Student: The target is a STAS domain-containing protein, and the site mixes nonpolar side chains with charged ones, mostly arginines. How does a nanobody cover the greasy parts while accommodating the charges?

Target sequence: MPVLKIGRVLLVSIQTDLDDRAVLDLQEDLSERVVTSGAAGVVIDISALEIVDSFVGRMLATIAAVSRLLGAETVVVGMRPPVAMTLVELGLSLPGVRTALNLERGLVLVRRLSAETE

Starting nanobody: QVQLQESGGGLVQPGGSLRLSCTASESISDIYAMGWYRQISGKERELVARIYLDNGKTDYSDSVKGRFTITRDNTKNTVYLQMNSLKRGDTAVYYCNALATEEDELVLIWGQGTQVTVSS

Modelled complex:
């Protein structure tokens, strides 16, 4: 998946169904880009996903945990209200994952979080 | 600070009715959904009813369909739960929640809960 850089923030959009291999490839690519670019933040756009189940939720939490160890904060954007409510109903919180409704709010959030840790 | 103010709980006989209300603080301008969950003693919190504020779509649990109705007051950031034909099995703490933006973050806000007791 293409990883874009906007200032010190990496942006990736989840566009299709992910199998186990695609998840591992994404985690590897993001980790490498955080290190090589010196990124302070990662924004993951999930607006193309209609359903976020426990598998996708754990994937997002894992990416956030790895990125935090590498010094980058993670914000997930495009979490439509039905998706957010579904995650709450499943009893899944996304530990270490912060969320915003859209890209504009997510970029503000991630930059604020990154400034607090630097 | 964001807060939800719940009211309307109490003691009622089987077959009776109650109306719960939940008002979100005026400081919240970006509420996307509001709903009611309940926790029956010894069980996990479960959905009762939910309304999406952008399109008015509602969801109900099967156990309350036809007896409970969620409505919104578009002018007050307030939702109501009309509970009719109450049964002893409806006894629970009822929690309001809201999905909103707070300082650019999407958050789920919970009320403190209101007790509904159905008993003769």
């Amino acid at each position: 998946m293409p990883v874009l850089k906007i200032g010190r923030v990496l942006l990736v959009s989840i566009q299709t169904d992910l199998d186990d291999r695609a998840v591992l490839d994404l985690q590897e690519d993001l980790s490498e880009r955080v290190v090589t670019s010196g990124a302070a933040g990662v924004v993951i756009d999930i607006s193309a996903l209609e359903i976020v189940d426990s598998f996708v939720g754990r994937m997002l939490a894992t990416i956030a945990a790895v990125s935090r160890l590498l010094g980058a904060e993670t914000v997930v954007v495009g979490m439509r209200p039905p998706v957010a409510m579904t995650l709450v109903e499943l009893g899944l919180s996304l530990p270490g994952v912060r969320t915003a409704l859209n890209l504009e709010r997510g970029l503000v959030l991630v930059r604020r979080l990154s400034a607090e840790t630097e | 600070q964001v807060q939800l103010q719940e009211s309307g709980g109490g003691l009622v006989q089987p077959g009776g009715s109650l109306r719960l209300s939940c008002t979100a603080s005026e400081s919240i301008s970006d509420i996307y959904a509001m709903g009611w969950y309940r926790q029956i003693s010894g069980k996990e919190r479960e959905l009762v009813a939910r309304i999406y504020l952008d399109n008015g779509k509602t969801d109900y649990s099967d156990s309350v369909k036809g007896r409970f109705t969620i409505t919104r007051d578009n002018t007050k950031n307030t939702v109501y739960l009309q509970m009719n034909s109450l049964k002893r099995g409806d006894t629970a703490v009822y929690y309001c929640n809201a999905l909103a933006t707070e300082e650019d973050e999407l958050v789920l806000i919970w009320g403190q809960g209101t007790q509904v007791t159905v008993s003769s």

Tutor: We can compare swaps step by step against the running best. Every structure and binding effect here is computed, and none is measured. Numbering is sequential along each chain, with no antibody scheme.

Student: Take N97V+T101W+E105W, in the binder's CDR3 loop. N97 grazes target M85, T101 rests on target R105, and E105 salt-bridges target R98. Is this likely to hurt the interaction?

Tutor: Yes, the predicted damage is large, and no reliable complex emerges. Two bulky tryptophans may be hard to fit, though no swap is tested alone.

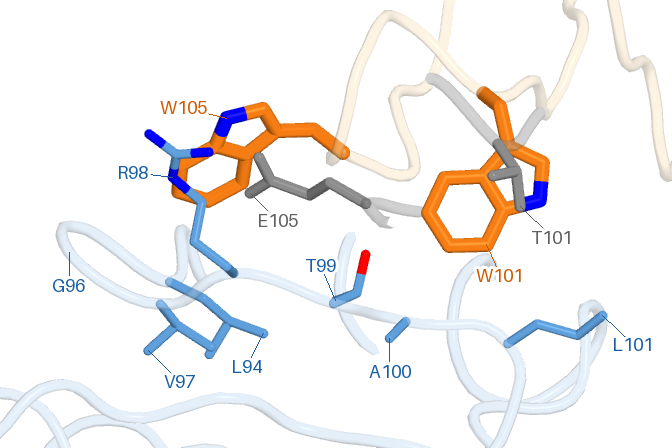
E105W and T101W near target R98, T99 and L101, with old side chains gray, new ones orange and target residues blue. Only one of the repeated predictions is pictured each time, with dashes for its possible hydrogen bonds; a bond that most other predictions lack is treated as absent in the text.

Student: Does Y32F+Y52M+E103D cost us anything? Binder Y32, in CDR1, touches target P81 and L101; Y52, in CDR2, covers target P81 and P82; E103 makes a backbone hydrogen bond with target R112.

Tutor: Yes, predicted binding is lost. F32 and D103 keep those contacts, but M52 lets go of target P81, and binder D104 loses its salt bridge to target R105. Methionine may cover prolines less well than a flat ring.

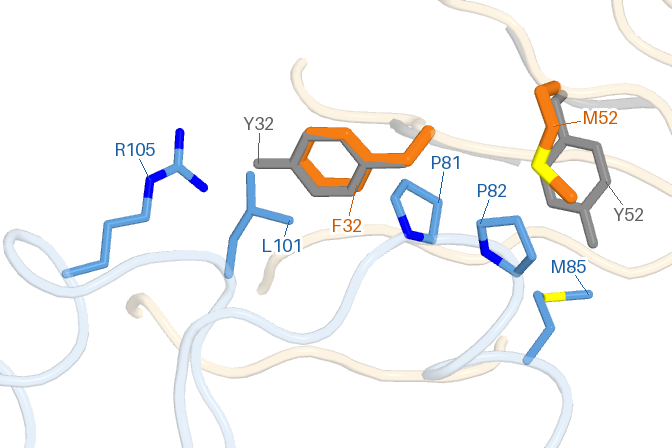
Y32F and Y52M beside target P81, P82 and L101.

Student: Suppose someone swaps in D30S+Y32F+Y52I+E105G. Binder D30 and E105 pair with target R105 and R98, and both tyrosines lie on target P81. An upgrade?

Tutor: No, a large predicted downgrade, with no trustworthy placement. Removing two salt bridges and a ring together probably leaves too little grip.

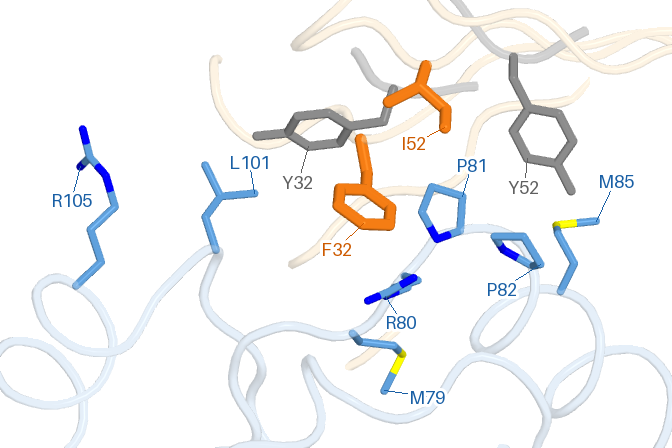
Y32F and Y52I near target P81, P82 and L101.

Student: Is Y52E+E105K expected to enhance or reduce affinity? It replaces the binder's ring on target P81 and P82 and its acid at target R98.

Tutor: It is expected to reduce it sharply, and the binding mode is uncertain. Glutamate is a poor partner for nonpolar prolines, though the charge reversal could contribute too.

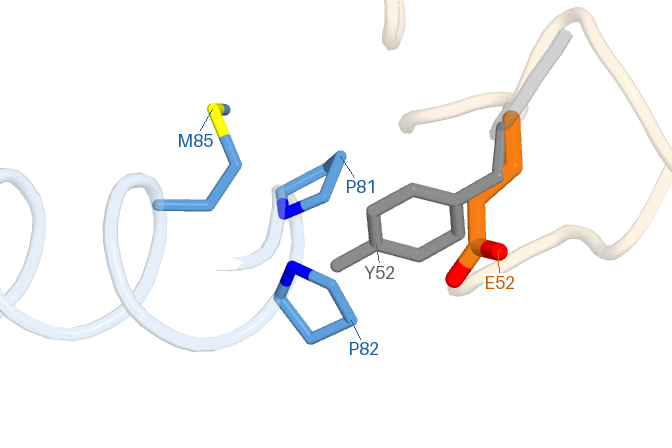
Y52E beside target P81, P82 and M85.

Student: Does D104K+E105K make a weaker binder? Binder D104 salt-bridges target R105 and R112, while E105 pairs with target R98.

Tutor: Yes, much weaker in the prediction, with no convincing fit. In this arrangement, two lysines would probably face arginines that repel them.

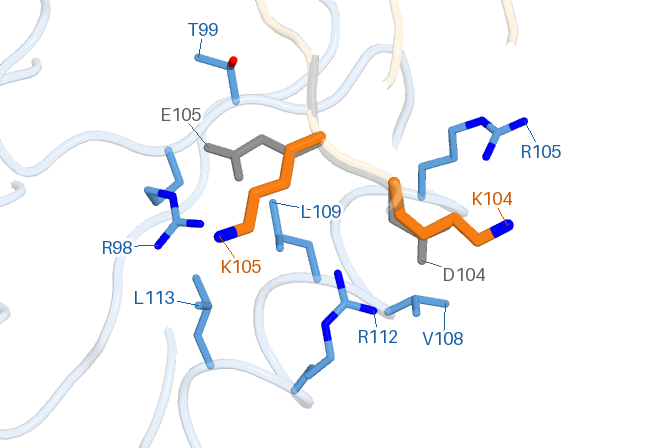
D104K and E105K near target R98, R105 and R112.

Student: Is N97T+L106H likely to hurt? Binder N97 just brushes target M85, while L106 nestles against target M79, T99 and A100 and hydrogen-bonds to T99 through the backbone.

Tutor: Yes, it likely hurts badly; the model finds no dependable pose. Histidine may be too polar for the leucine's spot.

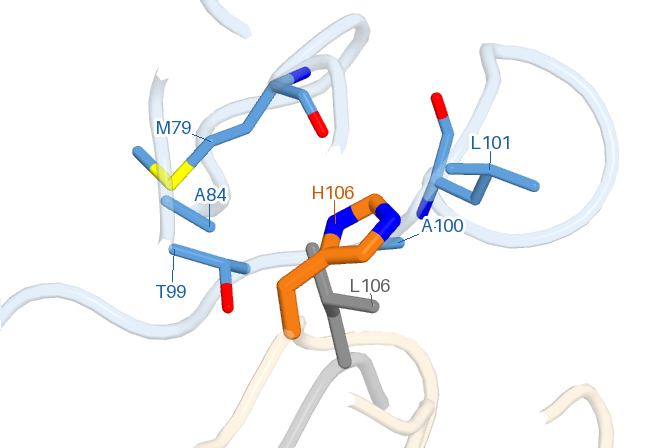
L106H among target M79, T99 and A100.

Student: Is there a cost to R50H+L99R+E105R? Binder R50 salt-bridges target E89, L99 sits on target P81, A84 and M85, and E105 pairs with target R98.

Tutor: Yes, a heavy predicted loss, with no settled complex. Putting charge on a greasy patch while removing two salt bridges could explain it.

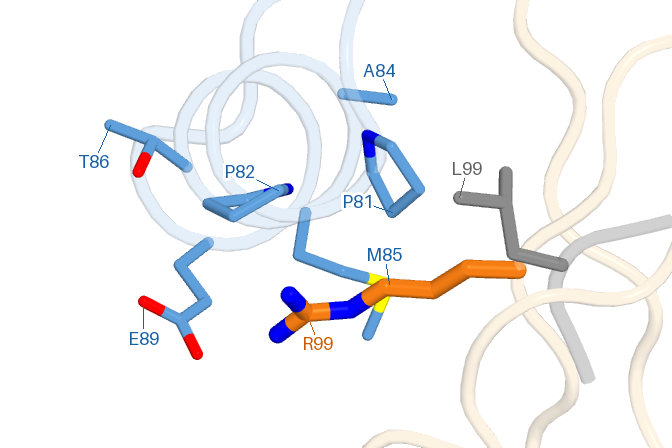
L99R beside target P81, A84 and M85.

Student: Would L106Y+L108V be an upgrade? Binder L106 lies against target M79, T99 and A100, and L108 against target M85 and V88.

Tutor: No, a predicted downgrade. Y106 hydrogen-bonds to the backbone of target M79 but gives up T99, and the shorter V108 misses target M85. Binder D30 also loses its salt bridge. New backbone hydrogen bonds elsewhere in CDR3 apparently fail to compensate.

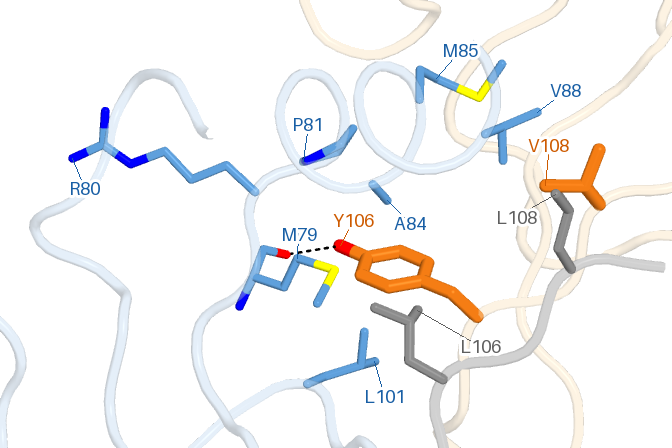
L106Y and L108V near target M79, M85 and V88.

Student: Should T101F+D104G+L106I enhance or reduce affinity? Binder T101 touches target R105, D104 pairs with target R105 and R112, and L106 meets target M79 and T99.

Tutor: A steep reduction is expected. With no credible pose and three simultaneous changes to CDR3, the cause stays open.

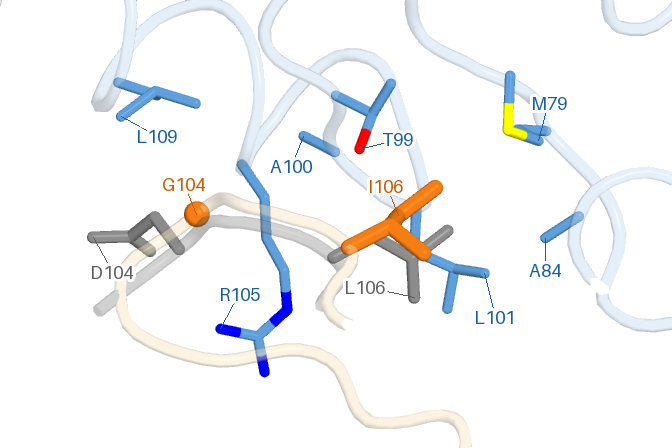
L106I and D104G near target M79, T99 and R105.

Student: Does E103R+D104G weaken the binder? Its E103 has a backbone hydrogen bond with target R112, and D104 holds salt bridges to target R105 and R112.

Tutor: It is predicted to be far stronger, in fact, and becomes the running best. The pose shifts: R103 makes a backbone hydrogen bond with target R98, and G104 bonds backbone to backbone with target T99. Binder Y32 gains target A84, and D54 gains target P81. Glycine's flexibility may let the loop settle against the strand, although D104G also features in the previous step, so its companions matter.

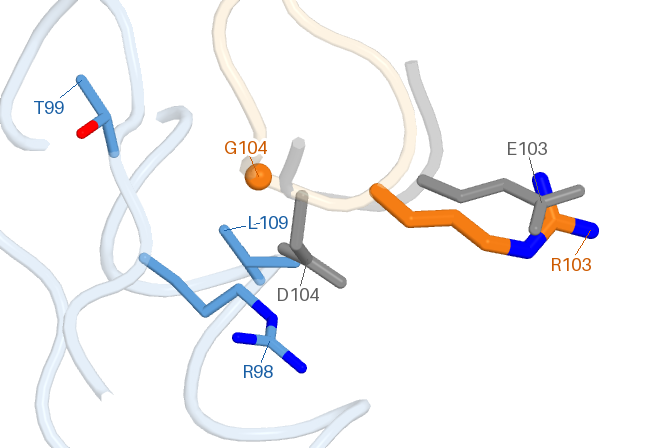
D104G and E103R beside target R98 and T99.

Student: From there, is D30S+Y32F+G104D likely to hurt? Binder D30 pairs with target R105, Y32 covers target P81, A84 and L101, and G104 bonds to target T99.

Tutor: Yes, the predicted harm is large. The pose moves again, S30 has no lasting contact, and F32 loses target A84. D104 regains a salt bridge to target R112, but the backbone bonds at positions 103 and 104 vanish. Those may be worth more than the ion pair.

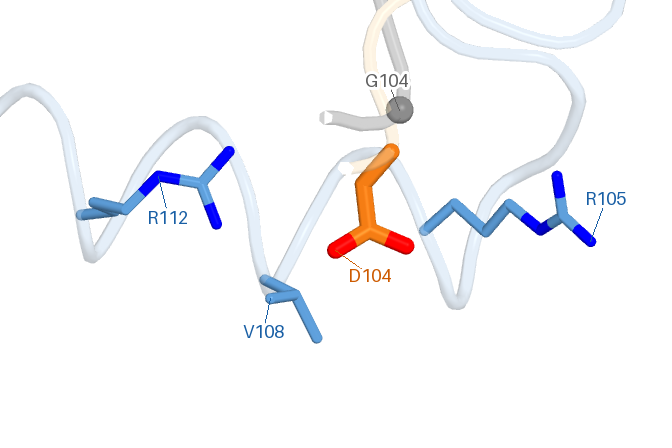
G104D near target R105, V108 and R112.

Student: Does D30I+Y32I+L99A+G104P cost anything? Binder D30 and Y32 both touch target L101, L99 covers target A84, M85 and V88, and G104 bonds to target T99.

Tutor: Yes, a great deal of predicted binding, and no reliable pose remains. Proline stiffens the backbone and lacks an amide hydrogen, while alanine covers little, so there are several plausible causes.

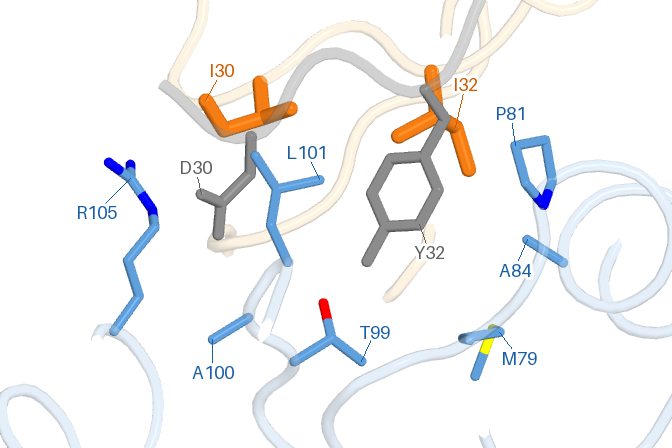
Y32I and D30I near target P81, L101 and R105.

Student: Suppose we take I31L+Y52F+E105K. Binder I31 grazes target L101, Y52 lies on target P81 and P82, and E105 now only skims target R98. An upgrade?

Tutor: Yes, a predicted upgrade, and the new running best. F52 keeps both prolines and adds target M85, plausibly because a wholly nonpolar ring suits that patch. L31 remains marginal. K105 lies against target R98 despite their like charges, which the contacts don't explain as a benefit. It may be tolerated now because the starting salt bridge is already gone.

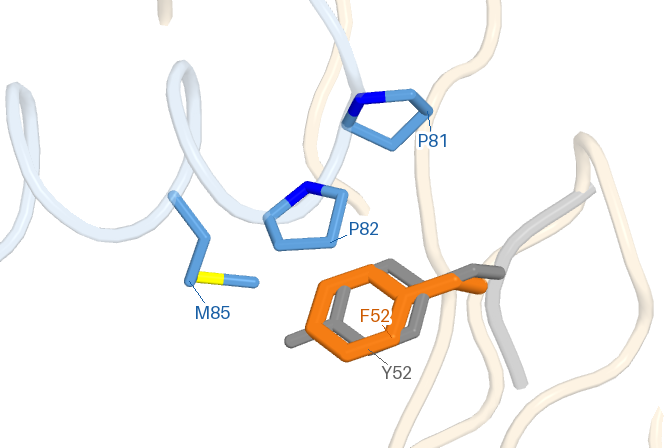
Y52F against target P81, P82 and M85.

Student: Is F52K+L108G expected to raise or lower affinity? Binder F52 spans target P81, P82 and M85, and L108 touches target M85 and V88.

Tutor: It is expected to lower it greatly, leaving the complex ill-defined. Both swaps probably strip nonpolar cover from around target M85.

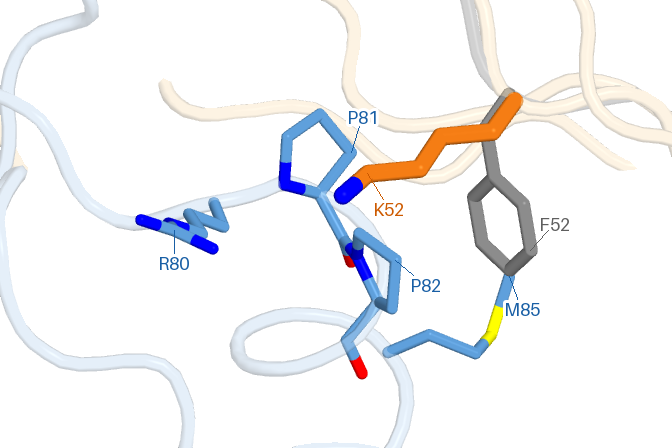
F52K near target P81, P82 and M85.

Student: Does D30S+F52L+G104L+L108Q make it weaker? Binder D30 holds target L101 and R105, F52 and L108 share target M85, and G104 bonds to target T99.

Tutor: Yes, far weaker as modelled, with no clear docking position. Leucine could crowd the glycine's close approach, but four swaps prevent singling one out.

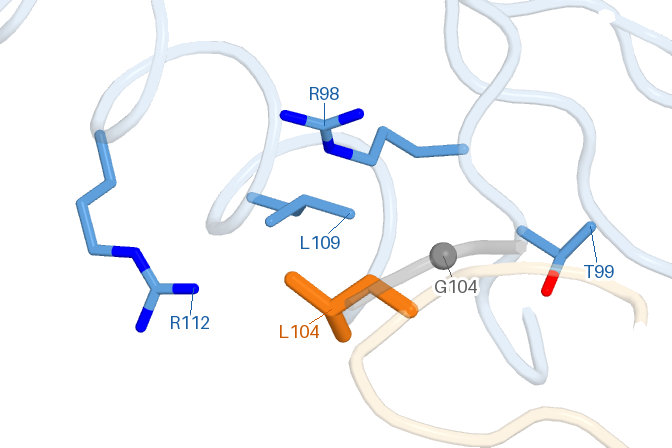
G104L beside target R98 and T99.

Student: Is D30H+Y32K+L99I likely to do harm? Binder D30 salt-bridges target R105, Y32 covers target P81, A84 and L101, and L99 meets target A84, M85 and V88.

Tutor: Yes, severe harm is predicted, and the placement is unreliable. CDR1 loses an acid and gains a positive charge over nonpolar residues, which may matter more than reshaping the leucine.

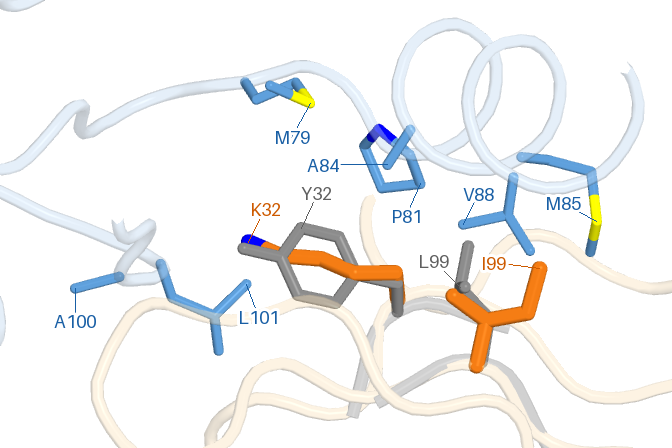
L99I and Y32K near target P81, A84 and M85.

Student: Does M34V+K57S+R103A+L106F cost us binding? Binder M34 and K57 have no lasting target contact, R103 now pairs with target E116, and L106 touches target M79, A84 and V88.

Tutor: No, it gains predicted binding and becomes the running best. F106 keeps those partners and adds target T99, perhaps filling the space more completely. A103 makes a backbone hydrogen bond with target R98, so arginine seems dispensable there. V34 and S57 stay off the target, and binder Y37 loses its hydrogen bond to target E89. No single swap can be credited.

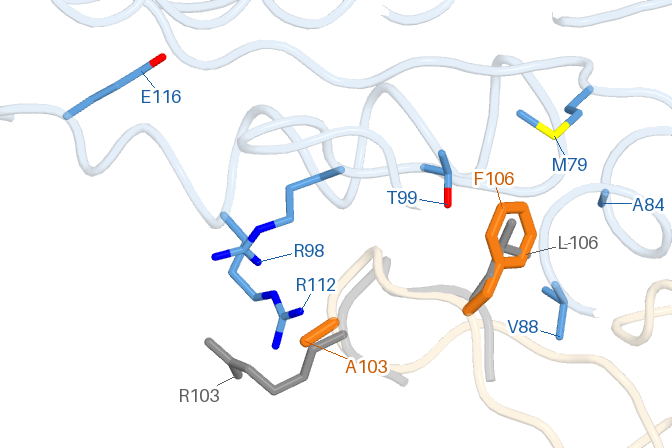
L106F and R103A near target M79, V88, R98 and T99.

Student: Would D30N+L31I+F52Y+F106I be an upgrade? Binder D30 pairs with target R105, L31 has no steady partner, F52 covers target P81, P82 and M85, and F106 meets target M79, A84, V88 and T99.

Tutor: No, a predicted downgrade. N30 trades the salt bridge for a hydrogen bond, Y52 loses target M85, and A103 loses its bond to target R98. I31 brushes target L101, and I106 keeps the same partners. The weaker charge pairing and reduced cover may both contribute.

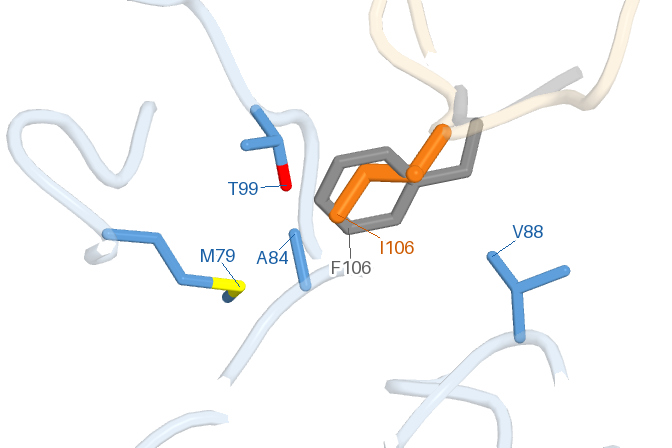
F106I among target M79, A84, V88 and T99.

Student: Which design is best overall?

Tutor: The one carrying I31L+M34V+Y52F+K57S+E103A+D104G+E105K+L106F. Its predicted binding is far better than the start's, and its interface is modelled with confidence.

Final sequence: QVQLQESGGGLVQPGGSLRLSCTASESISDLYAVGWYRQISGKERELVARIFLDNGSTDYSDSVKGRFTITRDNTKNTVYLQMNSLKRGDTAVYYCNALATEAGKFVLIWGQGTQVTVSS

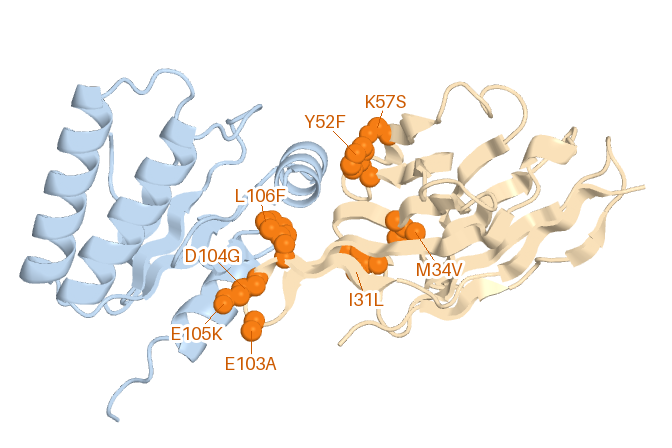
The whole final complex, with the target pale blue, the binder pale orange and side chains that differ from the start as orange spheres.

Student: What does this target want from a binder?

Tutor: The predictions favor nonpolar cover over target M79, P81, P82, A84, M85 and V88. The binder supplies it with rings at Y32, F52 and F106 and leucines at 99 and 108. They also favor a CDR3 backbone that bonds to the target's strand at R98 and T99, with glycine at binder position 104 and no need for a long side chain at 103. Two salt bridges complete the interface: binder D30 to target R105, and binder R50 to target E89.

They disfavor charges at binder positions 32, 52 and 99, shrinking L108, removing the acid at 30, and replacing G104, although all of these come bundled with other swaps. Matching every target arginine with an acid appears unnecessary, since the best design gives up several starting salt bridges and gains backbone bonds and nonpolar cover.